A lysine on one of the target's helices, with a methionine next in the chain, offered a nanobody two kinds of grip: a charged tip to pair with and a long hydrocarbon stem to lean on. The target was a Rap1a immunity protein domain-containing protein from Gammaproteobacteria. All structures and outcomes here were computed, and none was measured in an experiment.

Target sequence: MKYFMLLATLLASFGAQALSKQNTQEFYEQMSKHSLCAAAATYTNNDSASNEITNYMYEKLDFYANGEYLSNTKRGFMVGYSVGMSQAVFGQLYKQQGEPKGIAIKDFAKMAWGKMCTNLEL

Starting nanobody: QVQLVESGGGLAKPGGSLRLSCVATGTIDNVLSMGWYRQAPGKDRELVAEIILGLFTSYADSVKGRFTISRDDAKNAVYLQMSDLKSEDTAVYYCNIELIRKRGSRVYRNSYWGQGTRVTVSS

Computed backbone of the complex, before any changes:
Amino acid sequence: MKYFMLLATLLASFGAQALSKQNTQEFYEQMSKHSLCAAAATYTNNDSASNEITNYMYEKLDFYANGEYLSNTKRGFMVGYSVGMSQAVFGQLYKQQGEPKGIAIKDFAKMAWGKMCTNLEL
Amino acid sequence: QVQLVESGGGLAKPGGSLRLSCVATGTIDNVLSMGWYRQAPGKDRELVAEIILGLFTSYADSVKGRFTISRDDAKNAVYLQMSDLKSEDTAVYYCNIELIRKRGSRVYRNSYWGQGTRVTVSS
């Protein structure tokens, strides 16, 4: 009985950790396009679009909770992590592809927006 | 300026596999997207799969889990691995590349298309 209860506790703990990591990873992967579009909107001075996109991301958090209650701290972390990562990714894409050709970051952001953001689910 | 050559189309049975290849020649820089579209007889051209900014892959719902897009930057190539083929996948498949161009102070995008490669899925 002791060995079975200890083993079940360990297995449940590993399962909960795996689900929590999967939820965070799934949210980031599914929302990375949305958060990159928010970054592009910011670089084109379109705060209304940026806010609309991040509000959509907050609305979608529960689809990635996988039965877990999401505290306000966790919700803020999941969205903030996605936005921060996408801002960093956008900066790197710009440094690699736009900046060497003398393309302004605003114009680069307009091209990215036109390609991936005009049909974005909101 | 940019020429796209598709290959790998042909006849397949339901449940079969094909791999489409698209090789780009010319001035290939500042790639905004690379992708595959298809057009079945009597239907509009539709997106199948694309890679945006070398980072995001996007798939039509009808092909998710069955098709995989990939690229080889050294060869300026994009591929579409098609698995579990169905009769509704029958179409002409077109390679598309979009580039960001600058002319003076103007920044714009150019879209380039291949001539298409036919895929037929029938029993």

Numbering runs sequentially along each chain, rather than by an antibody scheme. That lysine was target K115, and binder E50 and E98 both formed salt bridges with it. The nanobody's CDR1 also reached target K101, CDR2 lay against K33, L36, L93 and M116, and CDR3 covered G102, I103, F108 and M111. Each design was built on the best one so far, called the reference, and compared with it. Substitutions always name binder residues.

## Design 1: K102H

Predicted affinity following K102H turned out much lower. In CDR3, K102 had hydrogen-bonded to the backbone of target G102 and packed against G102 and I103. Histidine is shorter and stiffer, and may have been unable to reach that backbone, though the variant gave no reliable pose to check.

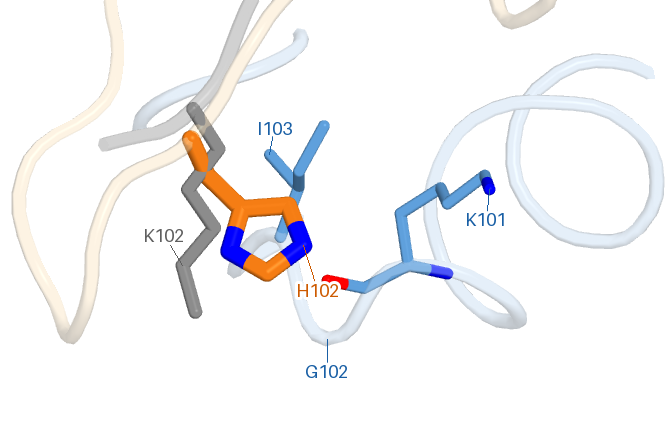
K102H near target K101, G102 and I103, with the old side chain gray, the new one orange and target residues blue. Throughout, dashed lines are the polar contacts of just the one model drawn; only those that persist from model to model count as bonds in the text.

## Design 2: S58N+R109A

S58N+R109A improved predicted affinity and became the reference. S58 in CDR2 had only grazed target K33, whereas the longer asparagine hydrogen-bonded to it. In CDR3, alanine gave up most of R109's contact with target M111. Binder L53 also picked up target A112, while binder S33 loosened from K115. Both the new bond and the removal of a positive charge near a lysine-rich site could have helped.

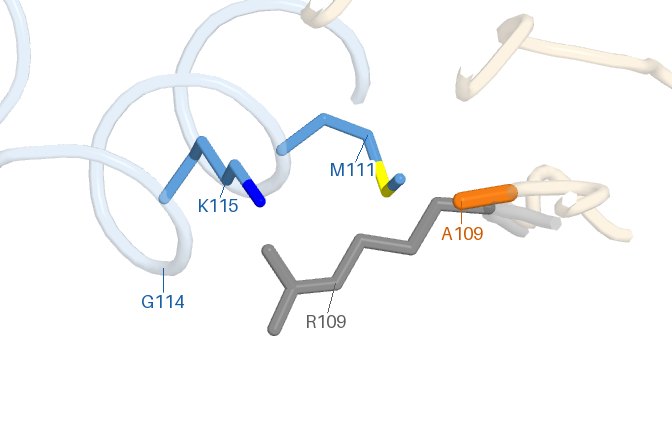
R109A beside target M111, G114 and K115.

## Design 3: N30Y+I100L

Under N30Y+I100L, the modelled interface became weaker. Tyrosine in CDR1 still rested on target Q97 and K101, but lacked N30's hydrogen bond to the Q97 backbone. Leucine in CDR3 kept target F108 and M111 and added I103. The lost bond was a plausible cost, though this pair alone could not settle it.

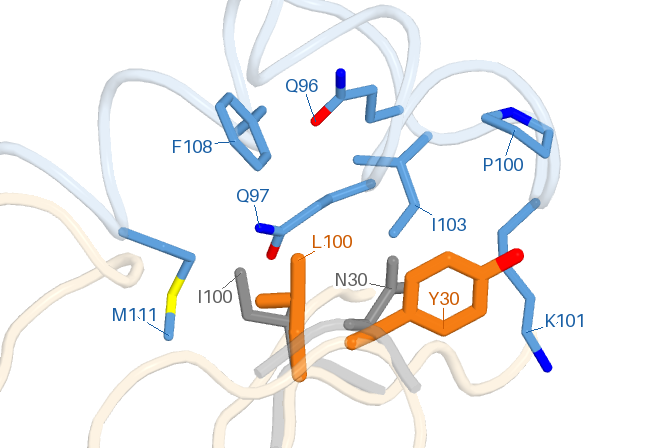
N30Y+I100L among target Q96, Q97, P100, K101, I103, F108 and M111.

## Design 4: E98T+K102Y

Computed affinity after E98T+K102Y fell sharply, and no dependable pose emerged. Threonine could not supply E98's salt bridge to target K115, and tyrosine replaced the lysine that had bonded to the target's G102 backbone. Either loss might have sufficed, but both rings tried at binder position 102 had now accompanied a steep drop.

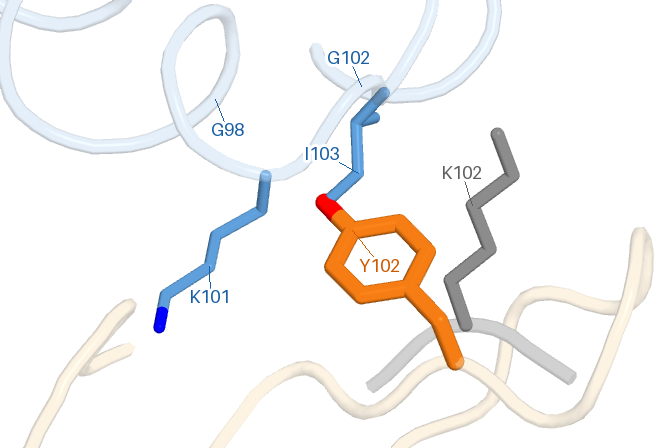
K102Y laid onto the earlier design's pose, near target G98, K101, G102 and I103.

## Design 5: I100L

I100L on its own retained the reference's predicted affinity and was not kept. Leucine covered target F108 and M111 as isoleucine had, suggesting that this greasy patch accepted either branching pattern. That pointed to N30Y as the likelier liability in design 3.

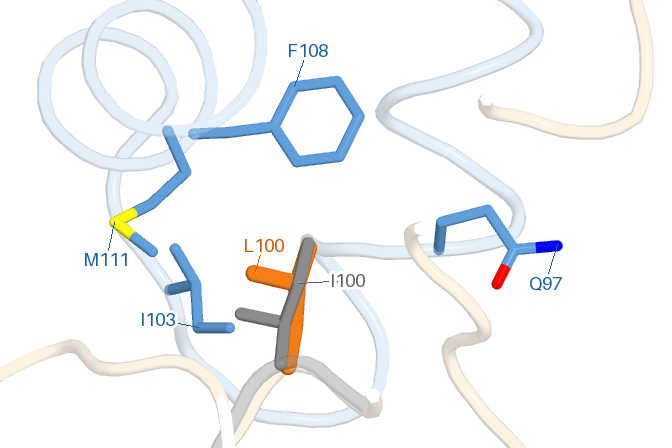
I100L with target Q97, I103, F108 and M111.

## Design 6: N30G

With N30G, the predicted interface grew stronger, making this the new reference. Asparagine had packed on target Q97 and K101 and bonded to the Q97 backbone. Glycine lost the packing but hydrogen-bonded to Q97 through its own backbone, and binder I100 gained target I103. Glycine's small size and flexibility may have let CDR1 settle more comfortably, so the tyrosine's trouble could have been bulk.

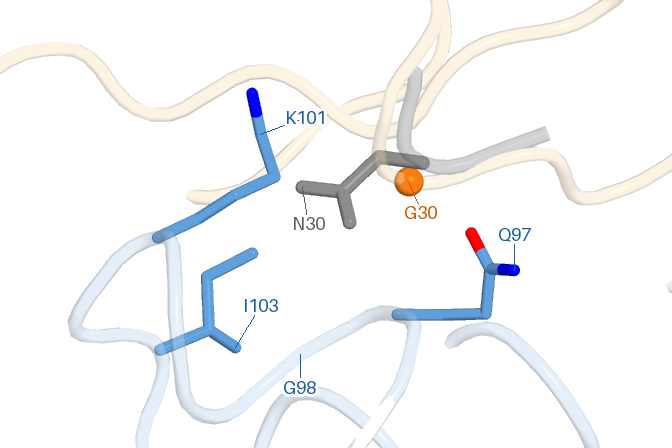
N30G next to target Q97, G98, K101 and I103.

## Design 7: E50S+I52T

Predicted binding following E50S+I52T came out far weaker. Both positions lay in CDR2, facing target K115. Serine, short and uncharged, lost E50's salt bridge and made no lasting contact, while threonine preserved I52's packing on K115 and added M116. Binder L53 traded target A112 and M116 for F108. The missing charge pair seemed the likeliest cause, although it was not isolated.

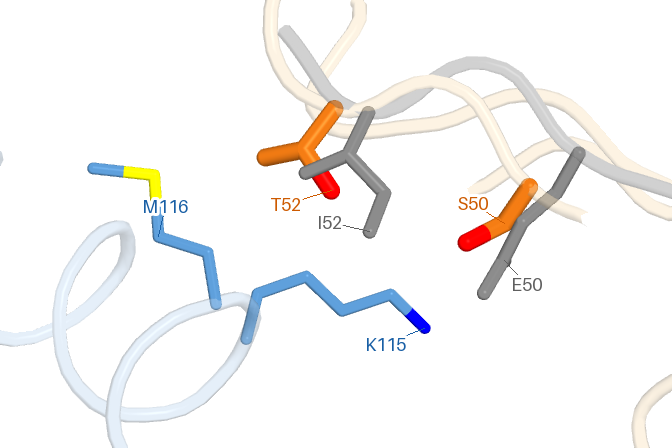
E50S+I52T facing target K115 and M116.

## Design 8: S33I+E50D+F56L+Y108K

S33I+E50D+F56L+Y108K left computed affinity far below the reference. Aspartate kept the charge at position 50 but lost the bridge to target K115, presumably because it is one carbon shorter. Leucine held F56's contacts with target K33, L36 and M116 but dropped S32. I33 in CDR1 packed on K115, which serine had only brushed, and CDR3 position 108 stayed marginal to target M111. No single substitution could be blamed, but the lost bridge echoed design 7.

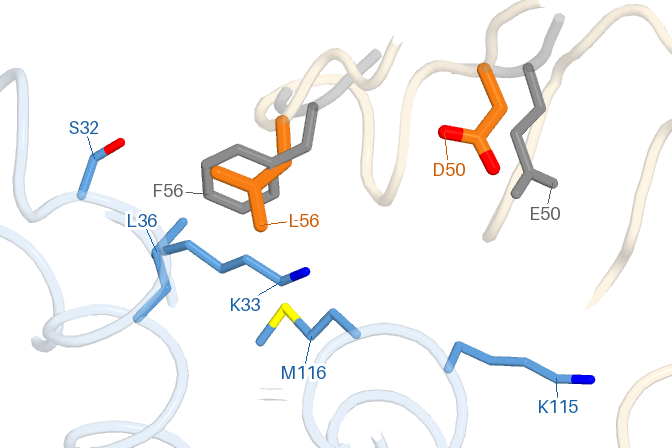
E50D and F56L with target S32, K33, L36, K115 and M116.

## Design 9: R101Q

Under R101Q, the modelled interface was neither stronger nor weaker, and the reference stood. The CDR3 arginine had sat close to target K101, positive against positive. Neutral glutamine removed that pairing and hardly met the lysine. The repulsion had perhaps been mild, as it often is between flexible side chains in water.

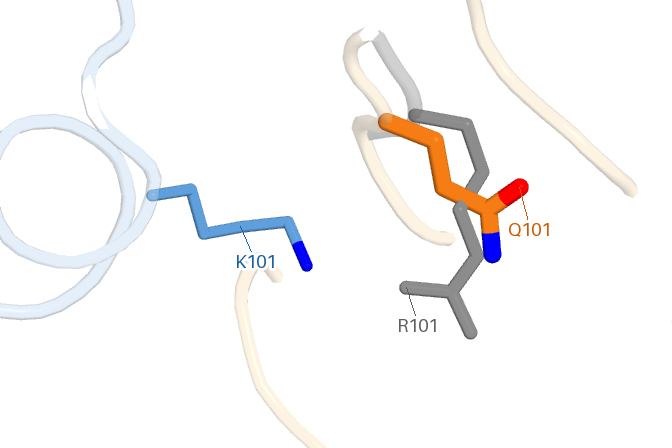
R101Q beside target K101.

## Design 10: G30H+L32Y

Predicted affinity following G30H+L32Y dropped steeply. G30 had made a backbone hydrogen bond to target Q97, and L32 had rested on target M111. Two rings may have crowded CDR1, but without a trustworthy pose that remained a guess.

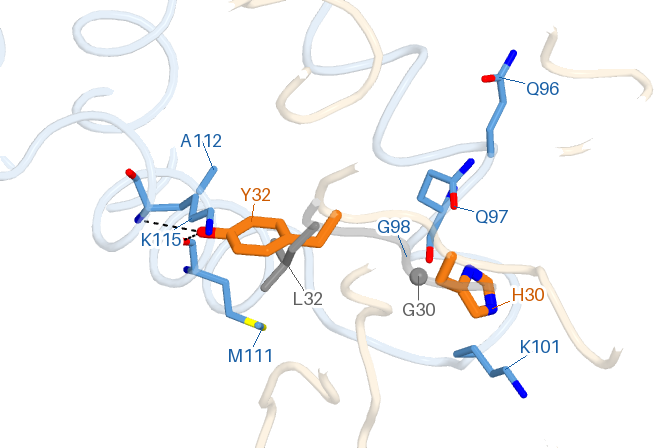
G30H+L32Y near target Q96, Q97, G98, K101, M111, A112 and K115.

## Design 11: F56K

F56K diminished predicted affinity. The phenylalanine in CDR2 had spread across target S32, K33, L36 and M116. Lysine hydrogen-bonded to S32 and still touched K33 and L36, but both it and binder L53 were out of contact with M116. A new polar bond apparently did not repay the loss of a broad nonpolar face, especially with a positive charge placed beside target K33.

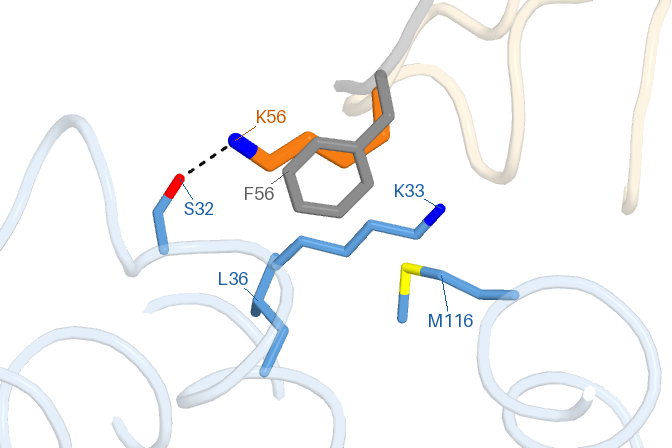
F56K against target S32, K33, L36 and M116.

## Design 12: V31A+I52R

Under V31A+I52R, the computed interface weakened. Alanine in CDR1 lost V31's backbone hydrogen bond to target Q97. Arginine still packed on K115, as isoleucine had, but brought its charge close to target K33. Two salt bridges also vanished, from binder E50 to target K115 and from binder D29 to target K101, so the cost probably extended beyond the substituted positions.

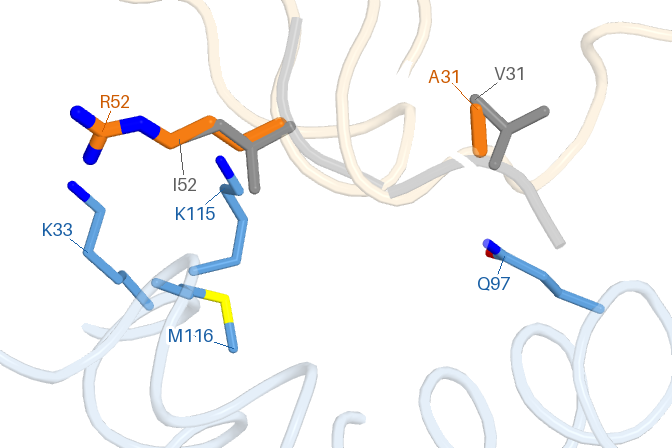
V31A+I52R with target K33, Q97, K115 and M116.

## Design 13: D29E+I100L+R101Q+R103D

Predicted affinity following D29E+I100L+R101Q+R103D turned out higher, and all four were carried into the new reference. In CDR1, E29 packed on target K101 without D29's salt bridge. L100 kept target I103, F108 and M111 and added a backbone hydrogen bond to K101, while binder L53 gained F108. Q101 removed the like-charge pairing with K101, and binder position 103 made no steady contact before or after.

I100L and R101Q had each been neutral alone on their earlier references, and the contacts did not single out a cause. Making CDR3 less positive may have suited this lysine-rich surface.

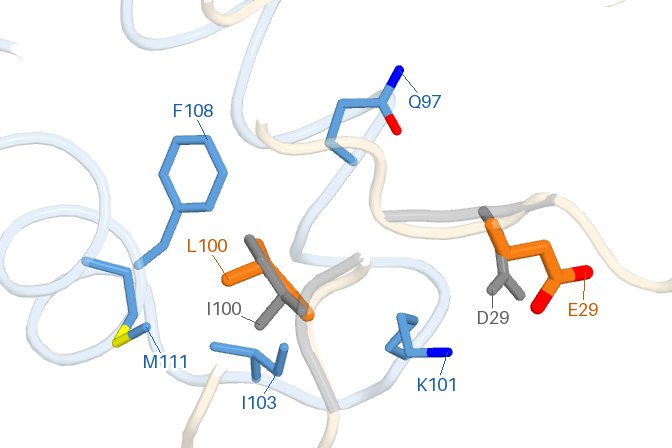
D29E and I100L with target Q97, K101, I103, F108 and M111.

## Design 14: L32W+L53M

L32W+L53M lowered predicted affinity relative to the reference. L32 had touched only target K115, whereas tryptophan also covered F108, M111 and A112. Methionine kept L53's partners, target L93, F108 and M116. However, binder G30 lost its bond to Q97 and binder V107 left target D107. The large ring may have won its extra contacts by displacing the loops around it.

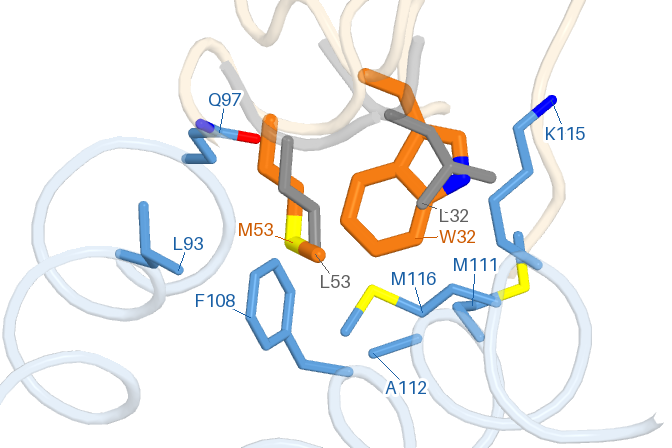
L32W+L53M among target L93, Q97, F108, M111, A112, K115 and M116.

## Design 15: V31I

V31I left the modelled interface about as strong as before and was not adopted. Both residues hydrogen-bonded to target Q97 through the binder's backbone, so an extra methyl group apparently had little to add.

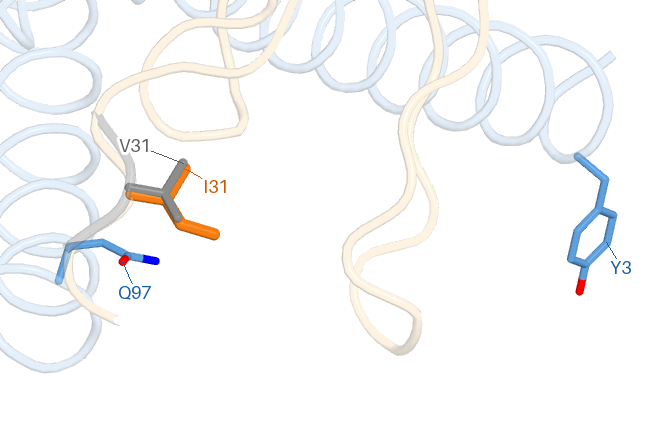
V31I near target Y3 and Q97.

## Design 16: I52Y

Computed affinity following I52Y came out lower. Tyrosine retained isoleucine's packing on target K115 and M116 and added a hydrogen bond to K33. Yet binder L53 lost target L93 and F108, and binder F56 lost S32. The larger side chain seemed to gain its bond at the expense of the rest of CDR2.

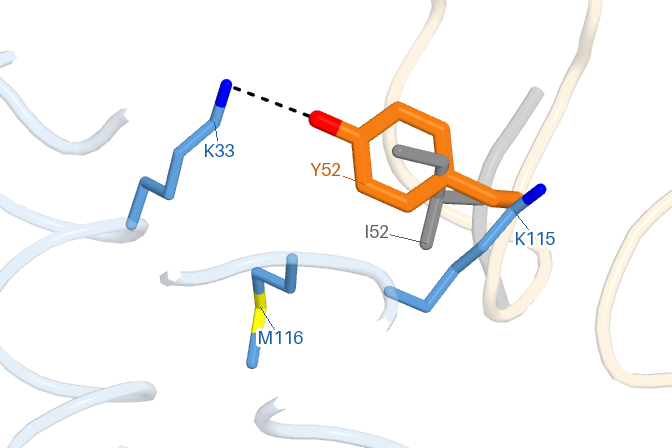
I52Y with target K33, K115 and M116.

## Design 17: G30L+L53F

G30L+L53F greatly reduced predicted affinity, leaving no credible pose. Leucine added bulk where G30 had bonded to target Q97, and phenylalanine enlarged the residue nestled among target L93, F108 and M116. Crowding at either place was plausible, but their effects could not be separated.

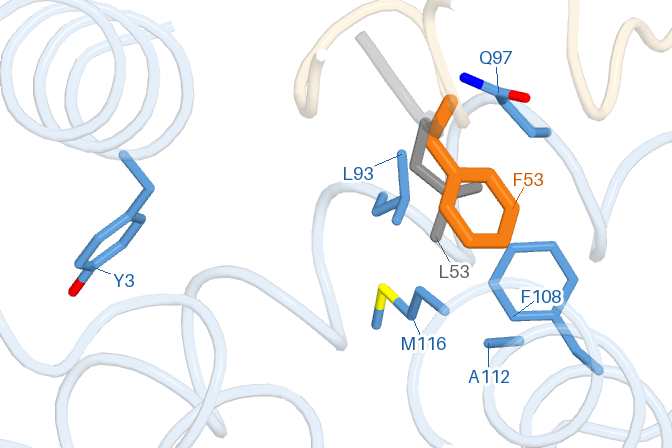
L53F among target Y3, L93, Q97, F108, A112 and M116.

## What the predictions favor

Design 13 was the best overall, with a confidently modelled interface and far better predicted binding than the start. It carried D29E, N30G, S58N, I100L, R101Q, R103D and R109A.

Final nanobody: QVQLVESGGGLAKPGGSLRLSCVATGTIEGVLSMGWYRQAPGKDRELVAEIILGLFTNYADSVKGRFTISRDDAKNAVYLQMSDLKSEDTAVYYCNIELLQKDGSRVYANSYWGQGTRVTVSS

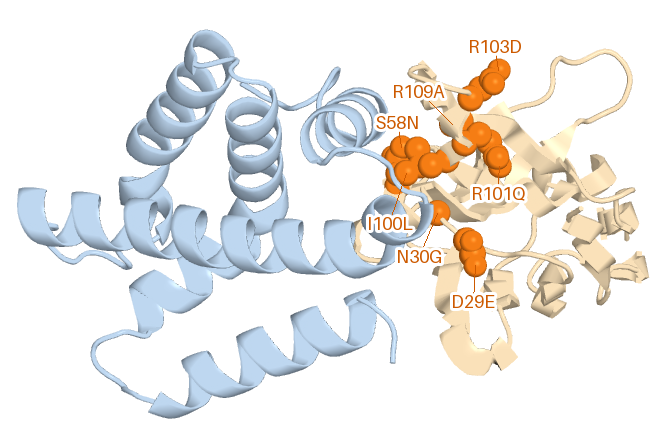
The final complex, with the target pale blue, the binder pale orange and side chains that differ from the start as orange spheres.

The predictions favored glutamates at binder positions 50 and 98 to pair with target K115. Every design seen to lose the E50 bridge fared worse, including the one with aspartate, though each carried several substitutions. They also favored lysine at binder 102, reaching the backbone of target G102, and glycine at 30, where it and V31 held target Q97 through backbone bonds.

Around these polar anchors, the models preferred moderately sized nonpolar side chains: binder L32 and I52 along target K115, L53 among L93, F108 and M116, and leucine or isoleucine at 100 over I103, F108 and M111. Binder position 56 suited a broad phenylalanine face across target S32, K33, L36 and M116.

The predictions argued against added bulk at binder 30, 32 and 52, rings at 102, and new positive charge near target K33. An extra contact was no guarantee of better predicted binding when neighboring residues lost theirs.